The starting design was a 92-residue helical minibinder set against the transcription antitermination protein NusB from Alphaproteobacteria. All structures and binding changes described here were predicted computationally, and none was observed experimentally.

Target sequence: MSSTAPSKKTQRTSAREAAVQALFQISVTGASPERVIGEFLDRPVTDTSVAHKPQFRRIVTGAAECLTELDATIDPLLGERWSLKRLDTTLLCVLRCAIWELLHASRKAPARVIIAEYLKVAYGFAEDGEIRFANALLDRVARSARVSEFA

Starting binder sequence: SRKRERRRKFLQFLHLVLHREPLSAPVREELVKYMAKAKGDPKSVVRELKKFVEKHPEYKKVVKKVLAELFFYVARHMPEEAREVEKLIEEV

This is the structural model for those sequences.
């Protein structure tokens, strides 16, 4: 017997979008990454429930363990106009998740796809200038970390 | 209207989020009264919940958790509101 297909009425949150949300919740509440991850994974099937739960866990766990390294990667790329303190927390969470994937995730997803999907998350709250800034920053990280993808 | 329907769905979302939290019935009822004053406007919801936290500082973490979920709902469904909502949440 074939398995039941997911309901078309329920739009789940992608692993990447959910990871940004989880890092934001960790930042705002100070709760442990493990507690926040568990709460996201236990959500009932709604538009806030997580699609692709293993990918979500990998991103949040990885980014949360590497926050100092990730911020040290971001900081020199900010230029005079920006500082870590002046970035909106939501945009910083997008950058942290994206950079973690570019540096540390398996190479099955191309850098171009990773960047595009995180910019899609940022489009929900960032201004056009912030999107262009994030794109440029992530492109520089990707070119350094994934040289073979950029001929 | 589309604006009224979006605010109705937003309130339904907030109701579901609040029922996930382990709040006593009297506390939940009071919180709902604060939110009702906002009439489904996301910025007003943040302002009313800030007032609730000022009166009930022991619920600050719970309210901040609700506000974090509210922000991403707003970013997804009401994106024109998202920037100001984030700024207001940071003041809580």
């Amino acid at each position: 017997m074939s398995s039941t297909a997911p309901s078309k009425k329920t739009q789940r949150t992608s692993a990447r979008e959910a990871a940004v949300q989880a890092l934001f919740q960790i930042s705002v509440t100070g709760a442990s990454p493990e507690r926040v991850i568990g709460e996201f994974l236990d959500r009932p099937v709604t538009d806030t429930s997580v699609a692709h739960k293993p990918q979500f866990r990998r991103i949040v766990t990885g980014a949360a363990e590497c926050l100092t390294e990730l911020d040290a990667t971001i900081d020199p790329l900010l230029g005079e106009r920006w500082s870590l303190k002046r970035l909106d927390t939501t945009l910083l969470c997008v950058l942290r998740c994206a950079i973690w994937e570019l540096l540390h995730a398996s190479r099955k997803a191309p850098a171009r796809v990773i960047i595009a999907e995180y910019l899609k998350v940022a489009y929900g709250f960032a201004e056009d200038g912030e999107i262009r800034f994030a794109n440029a920053l992530l492109d520089r990280v990707a070119r350094s970390a994934r040289v073979s993808e950029f001929a | 209207s589309r604006k009224r329907e979006r605010r109705r769905k937003f309130l339904q979302f907030l109701h579901l989020v609040l029922h996930r939290e382990p709040l006593s019935a009297p506390v939940r009822e009071e919180l709902v009264k604060y939110m009702a004053k906002a009439k489904g406007d996301p910025k007003s919801v943040v302002r009313e919940l800030k007032k609730f936290v000022e009166k009930h500082p022991e619920y600050k973490k719970v309210v901040k958790k609700v506000l974090a979920e509210l922000f991403f709902y707003v970013a997804r469904h009401m994106p024109e509101e998202a920037r100001e909502v984030e700024k207001l949440i940071e003041e809580v």

The binder sat on NusB mainly through helices 4 and 5. Its Ala68, Phe71, Phe72, Ala75 and Ala82 covered a largely nonpolar patch around target Phe24 and Phe125. On one side, binder Lys65 and Glu69 formed salt bridges with target Glu39 and Arg43. On the other, binder Arg83 met a group of acidic residues, and binder Glu86 hydrogen-bonded to target Thr90.

## Variant 1: R83E

Arg83, in binder helix 5, formed salt bridges with target Asp88, Glu127 and Glu130. With R83E, the complex was predicted to be looser than with the starting design, and the mutation was dropped. Glu83 made none of these bridges and lay near target Glu127, so attraction had probably given way to repulsion.

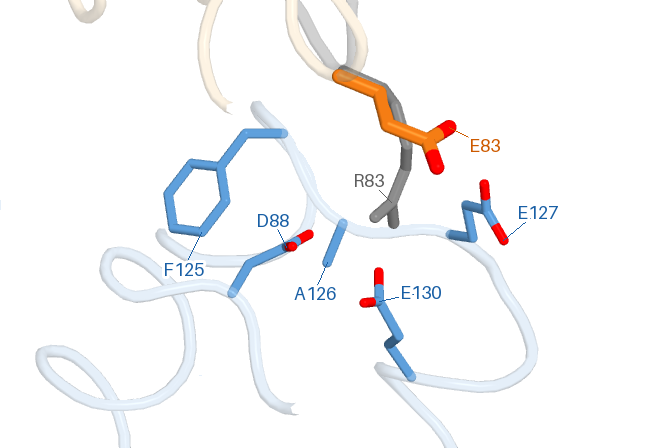
R83E near target Asp88, Glu127 and Glu130, with the old side chain in gray, the new one in orange and target residues in blue. Dashes in these pictures mark polar contacts in a single prediction; the description keeps to bonds found in a majority of the models.

## Variant 2: R20Q, F71G, A75P

Arg20, in binder helix 1, lay near the like-charged target Arg43. In helix 4, Phe71 packed against target Phe24, Thr90 and Phe125, and Ala75 against Phe125. The variant's predicted hold on the target was far weaker, and it was discarded. No reliable pose emerged. Glycine removes an aromatic ring and proline disrupts helices, either of which could explain the loss, but the mutations were not tested separately.

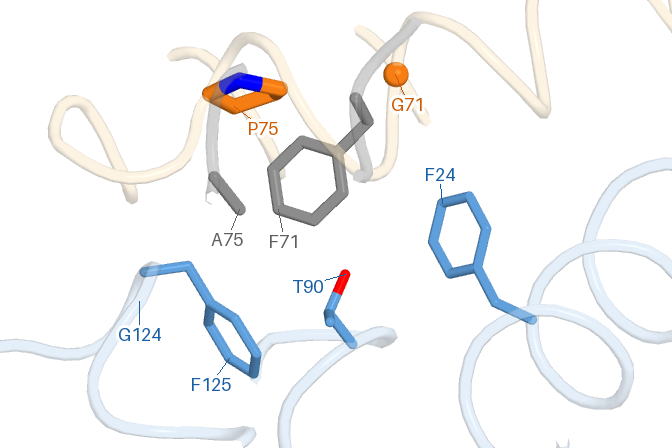
F71G and A75P beside target Phe24, Thr90 and Phe125.

## Variant 3: K65A, E69K, E86D

Binder Lys65 and Glu69 paired with target Glu39 and Arg43, while Glu86 hydrogen-bonded to the side chain and backbone of target Thr90. In the model, this variant fell far short of the starting design and was set aside. Its placement was too uncertain to assign contacts. Charge removal, charge reversal and the shorter reach of aspartate may each have contributed.

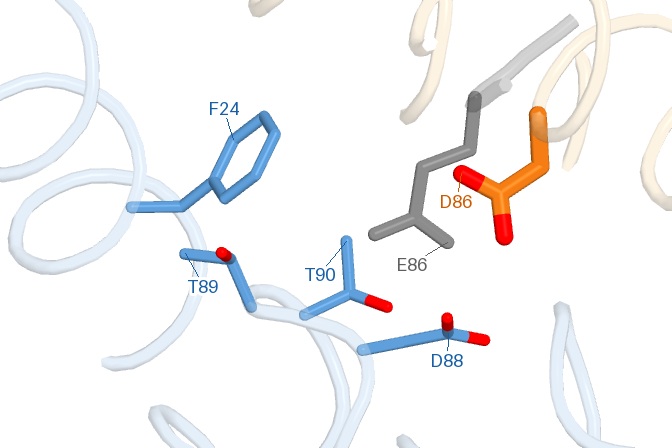
E86D with target Asp88, Thr89 and Thr90.

## Variant 4: R83K

R83K replaced the binder arginine that bridged target Asp88, Glu127 and Glu130. Predicted binding improved, making this the best design so far. Lys83 kept the bridges to Asp88 and Glu130 and still packed against Glu127, while binder Phe72 gained contact with target Phe125. Retaining the positive charge probably mattered, although the contacts did not clearly explain why lysine surpassed arginine.

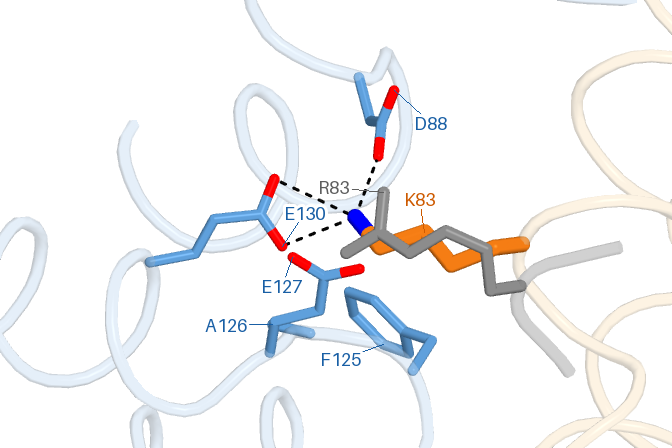
R83K among target Asp88, Glu127 and Glu130.

## Variant 5: L16A, K65R, F72M

Binder Leu16 had no persistent target contact, Lys65 touched target Gln25 and paired with Glu39, and Phe72 lay against target Val20, Gln21, Phe24 and Phe125. The modelled complex was much looser than with the best design so far, and the mutations were not kept. Ala16 made no lasting contact either, Arg65 sat near target Arg35 without the salt bridge, and Met72 packed only against Gln21. Lost aromatic packing and poorer charge pairing were both plausible causes.

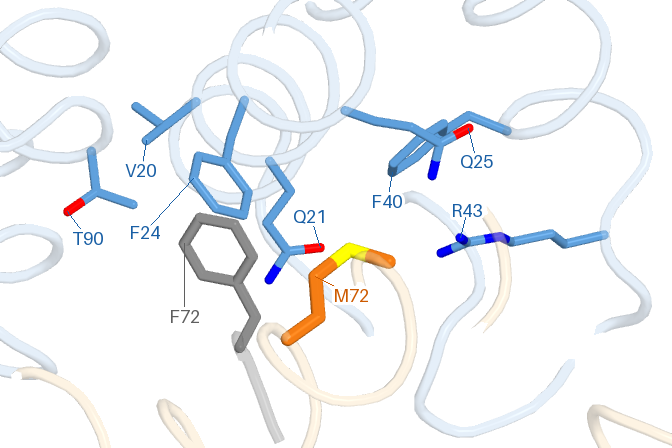
F72M facing target Val20, Gln21 and Phe24.

## Variant 6: A75M

Ala75, in binder helix 4, rested on target Phe125. With A75M, the binder's computed hold was weaker, and the R83K design remained the best so far. Met75 reached target Gly124 as well as Phe125, and binder Arg76 gained a hydrogen bond to target Gln21. However, binder Phe72 lost its packing on target Phe125, as did Glu86 on Thr90. In these surroundings, the longer side chain may have displaced its neighbors.

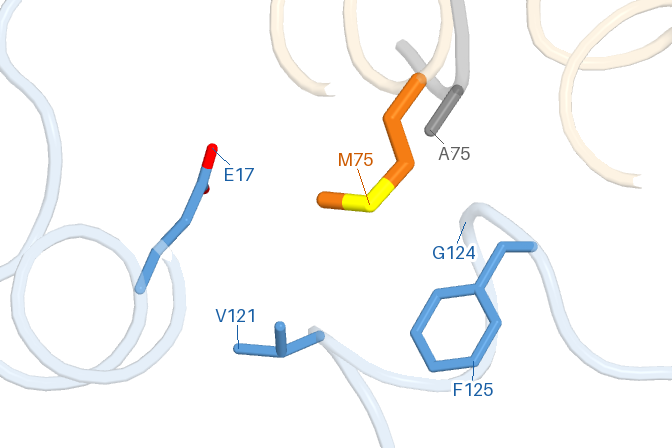
A75M next to target Gly124 and Phe125.

## Variant 7: V17A, F71H, A75M

Binder Val17 made no sustained target contact, Phe71 packed against target Phe24, Thr90 and Phe125, and Ala75 touched Phe125. This variant was predicted to outperform the best design so far, and all three mutations were carried forward with R83K.

Ala17 likewise stayed off the target. His71 retained contact with both phenylalanines and hydrogen-bonded to Thr90, while Met75 spanned target Thr90, Gly124 and Phe125. Binder Pro79 gained packing on target Gly124 and Lys83 on Phe125, although some other packing was lost. Since A75M alone had been unfavorable, the gain required at least one of the other mutations. The smaller, polar histidine may have made room for methionine, but its contribution was not separated from that of V17A.

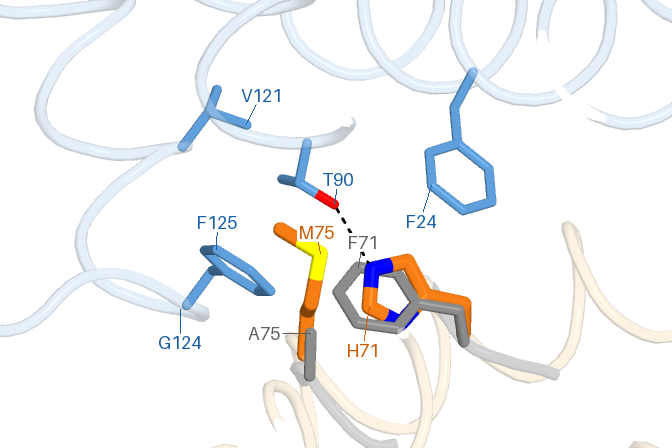
F71H and A75M against target Phe24, Thr90, Gly124 and Phe125.

## Variant 8: E69Q

Glu69, in binder helix 4, formed a salt bridge with target Arg43. Predicted binding held about steady with E69Q, which was not adopted. Gln69 only brushed target Gln21 and Gln25, while binder Phe13 and Arg20 gained contact with target Val45. The salt bridge either contributed little or was offset by this new packing.

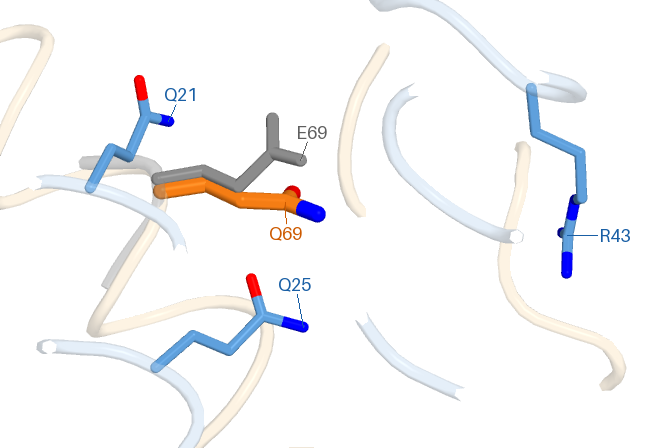
E69Q near target Gln21, Gln25 and Arg43.

## Variant 9: K64E, K65D, R76K

In binder helix 4, Lys64 packed against target Val28 and hydrogen-bonded to its backbone, Lys65 paired with target Glu39, and Arg76 engaged target Glu17 and Gln21. The complex was predicted to be far looser than with the best design so far, and the variant was rejected. The model found no dependable pose. The charge reversals were plausible causes, since glutamate cannot donate lysine's hydrogen bond and aspartate would repel Glu39.

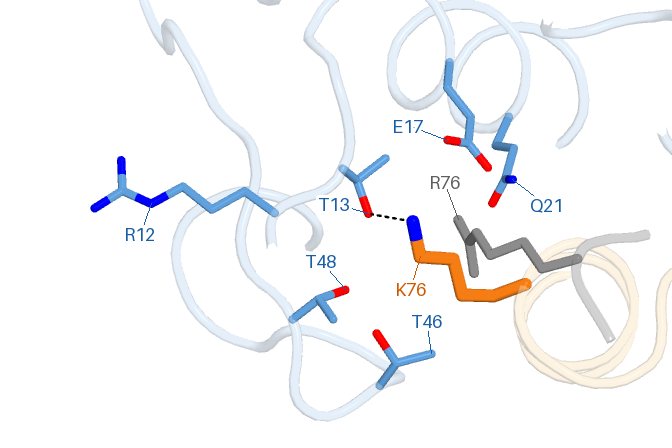
R76K with target Thr13, Glu17 and Gln21.

## Variant 10: K61E

Lys61, in binder helix 4, only grazed target Thr29. With K61E, the binder's predicted hold was essentially unchanged, and lysine was retained. Glu61 formed a salt bridge with target Arg35, while binder Arg76 lost its hydrogen bond to target Gln21. A new ion pair at the rim may have been worth little because water competes for exposed charges.

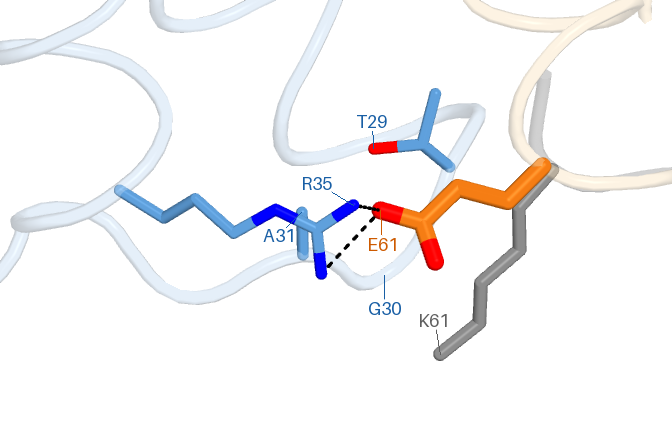
K61E beside target Thr29 and Arg35.

## Variant 11: M75F, A82S, E86L

Binder Met75 lay against target Thr90, Gly124 and Phe125, and Ala82 against Phe125. Binder Glu86 now hydrogen-bonded to the backbone of target Thr89 and Thr90 and to the Thr90 side chain. The variant greatly underperformed the best design so far in the prediction and was dropped. Phe75 packed only against Gly124, Ser82 made marginal contacts, and Leu86 touched Phe125 without any hydrogen bonds. Poorer packing and the lost polar anchor may both have contributed.

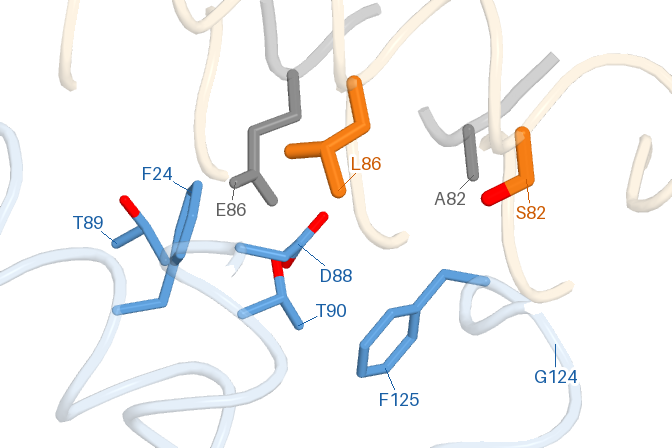
E86L and A82S near target Thr89, Thr90 and Phe125.

## Variant 12: R76K

Binder Arg76 formed a salt bridge with target Glu17 and a hydrogen bond with Gln21. Computed binding stayed about level with R76K alone, and arginine was kept. Lys76 lost both interactions and had only slight contact with target Asp47. These interactions thus appeared dispensable, pointing to K64E, K65D or both as the main problem in variant 9.

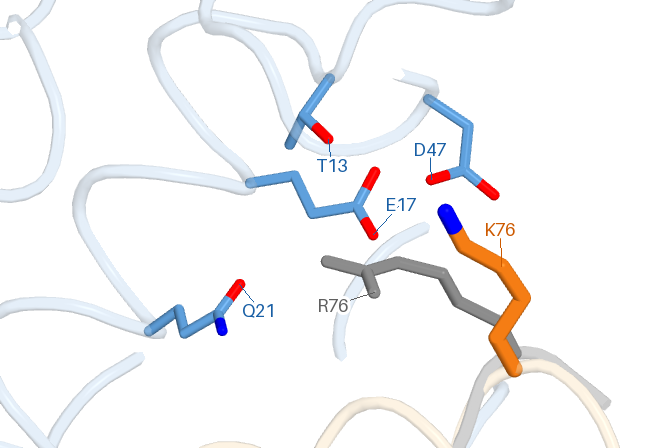
R76K shown with target Glu17, Gln21 and Asp47.

## Variant 13: R20K, M75L, E86I

Binder Arg20 lay near target Arg43, Met75 covered target Thr90, Gly124 and Phe125, and Glu86 bonded to target Thr89 and Thr90. The predicted complex was much looser than with the best design so far, so none of the mutations was retained. No trustworthy pose was obtained. Isoleucine cannot reproduce glutamate's hydrogen bonds and branched leucine may fit less well than methionine, but the cause remained unresolved.

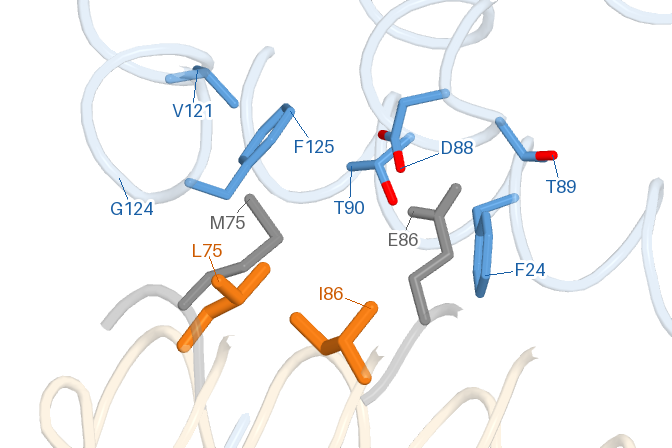
E86I and M75L beside target Thr89, Thr90, Gly124 and Phe125.

## Variant 14: K83I

Binder Lys83 bridged target Asp88 and Glu130 and packed against Phe125. With K83I, the modelled hold on the target was far weaker, and lysine stayed. Ile83 touched Asp88 and Phe125 but formed no salt bridges, and binder Ala68, His71 and Phe72 each lost some packing. Together with R83E and R83K, this suggested that the acidic patch called for a positive charge.

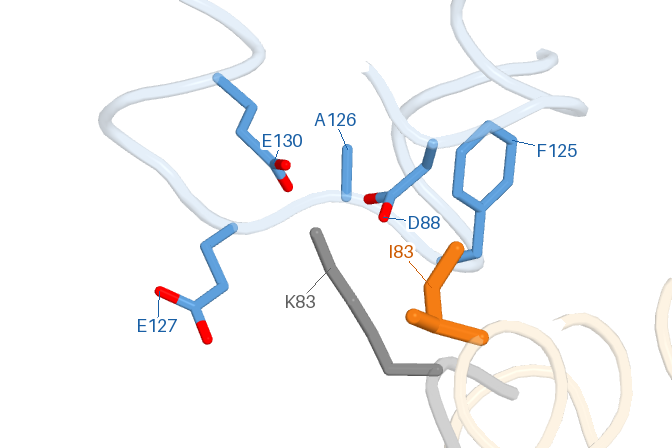
K83I among target Asp88, Phe125 and Glu130.

## Variant 15: K65R, A68I, E86Q

Binder Lys65 paired with target Glu39, Ala68 rested on target Phe24 and Gln25, and Glu86 bonded to target Thr89 and Thr90. In the model, the variant did far worse than the best design so far and was discarded. Arg65 again lacked the salt bridge, and Ile68 extended to target Val28, whose backbone lost its hydrogen bond from binder Lys64. Gln86 bonded to target Asp88 and Thr90 but no longer to Thr89. Crowding and altered polar contacts were possible causes, though neither was isolated.

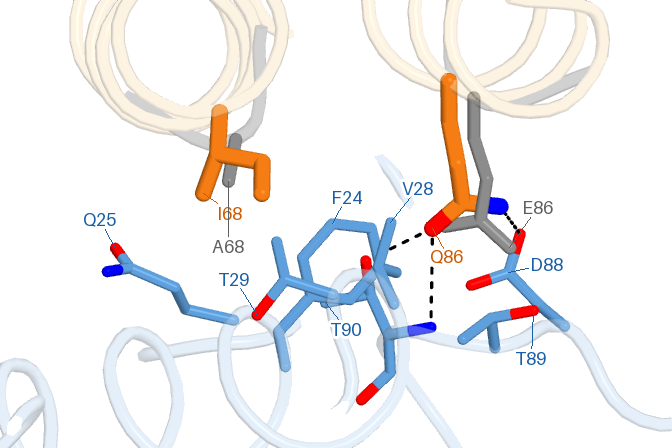
E86Q and A68I with target Phe24, Val28, Asp88 and Thr90.

## Variant 16: E86T

Binder Glu86 hydrogen-bonded to target Thr89 and Thr90 and packed against Phe24 and Phe125, close to the like-charged Asp88. Predicted binding worsened with E86T, which was not kept. Thr86 retained only the packing on Phe24. Threonine was probably too short to make the hydrogen bonds, which appeared to outweigh any repulsion from Asp88.

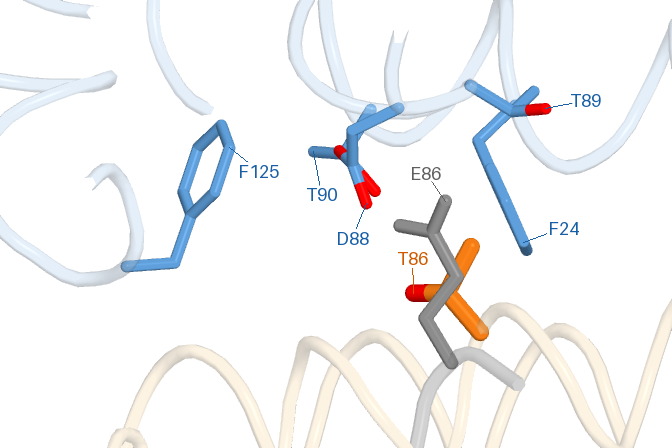
E86T near target Phe24, Asp88, Thr89 and Thr90.

## The resulting design and what NusB favored

The best design overall was variant 7, carrying V17A, F71H, A75M and R83K. It was predicted to bind far better than the starting design, with a confidently modelled interface.

Final binder sequence: SRKRERRRKFLQFLHLALHREPLSAPVREELVKYMAKAKGDPKSVVRELKKFVEKHPEYKKVVKKVLAELHFYVMRHMPEEAKEVEKLIEEV

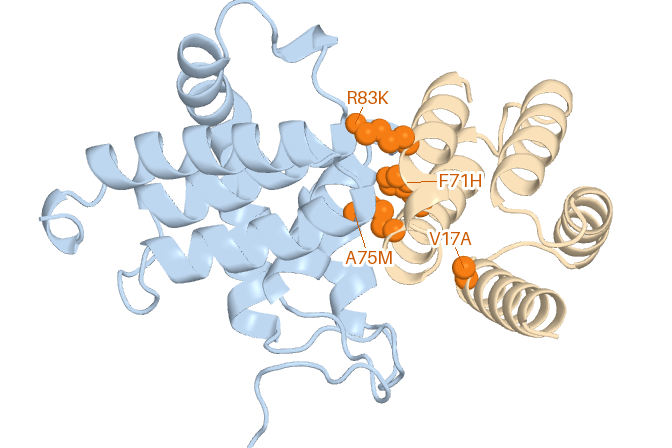
The final complex, with the target in pale blue, the binder in pale orange and side chains that differ from the start as orange spheres.

The predictions favored close packing over target Phe24 and Phe125, supplied by binder His71, Phe72 and Met75 alongside the small Ala68 and Ala82. Histidine offered both a ring and a hydrogen bond to target Thr90, while methionine was favored only in combination with F71H and V17A. The clearest single-position preferences were a positive charge at binder position 83, with lysine preferred, facing target Asp88 and Glu130, and glutamate at position 86, reaching the backbone of target Thr89 and Thr90. Retaining binder Lys64 and Lys65 near target Val28 and Glu39 was also favored, although that evidence came from combined mutations.

Charge pairs at binder positions 61, 69 and 76 made little predicted difference. The predictions argued against acidic or nonpolar residues at 83 and against replacing Glu86. Less directly, they also disfavored acids at 64 and 65, giving up the rings at 71 and 72, and placing glycine or proline in the contact face of helix 4.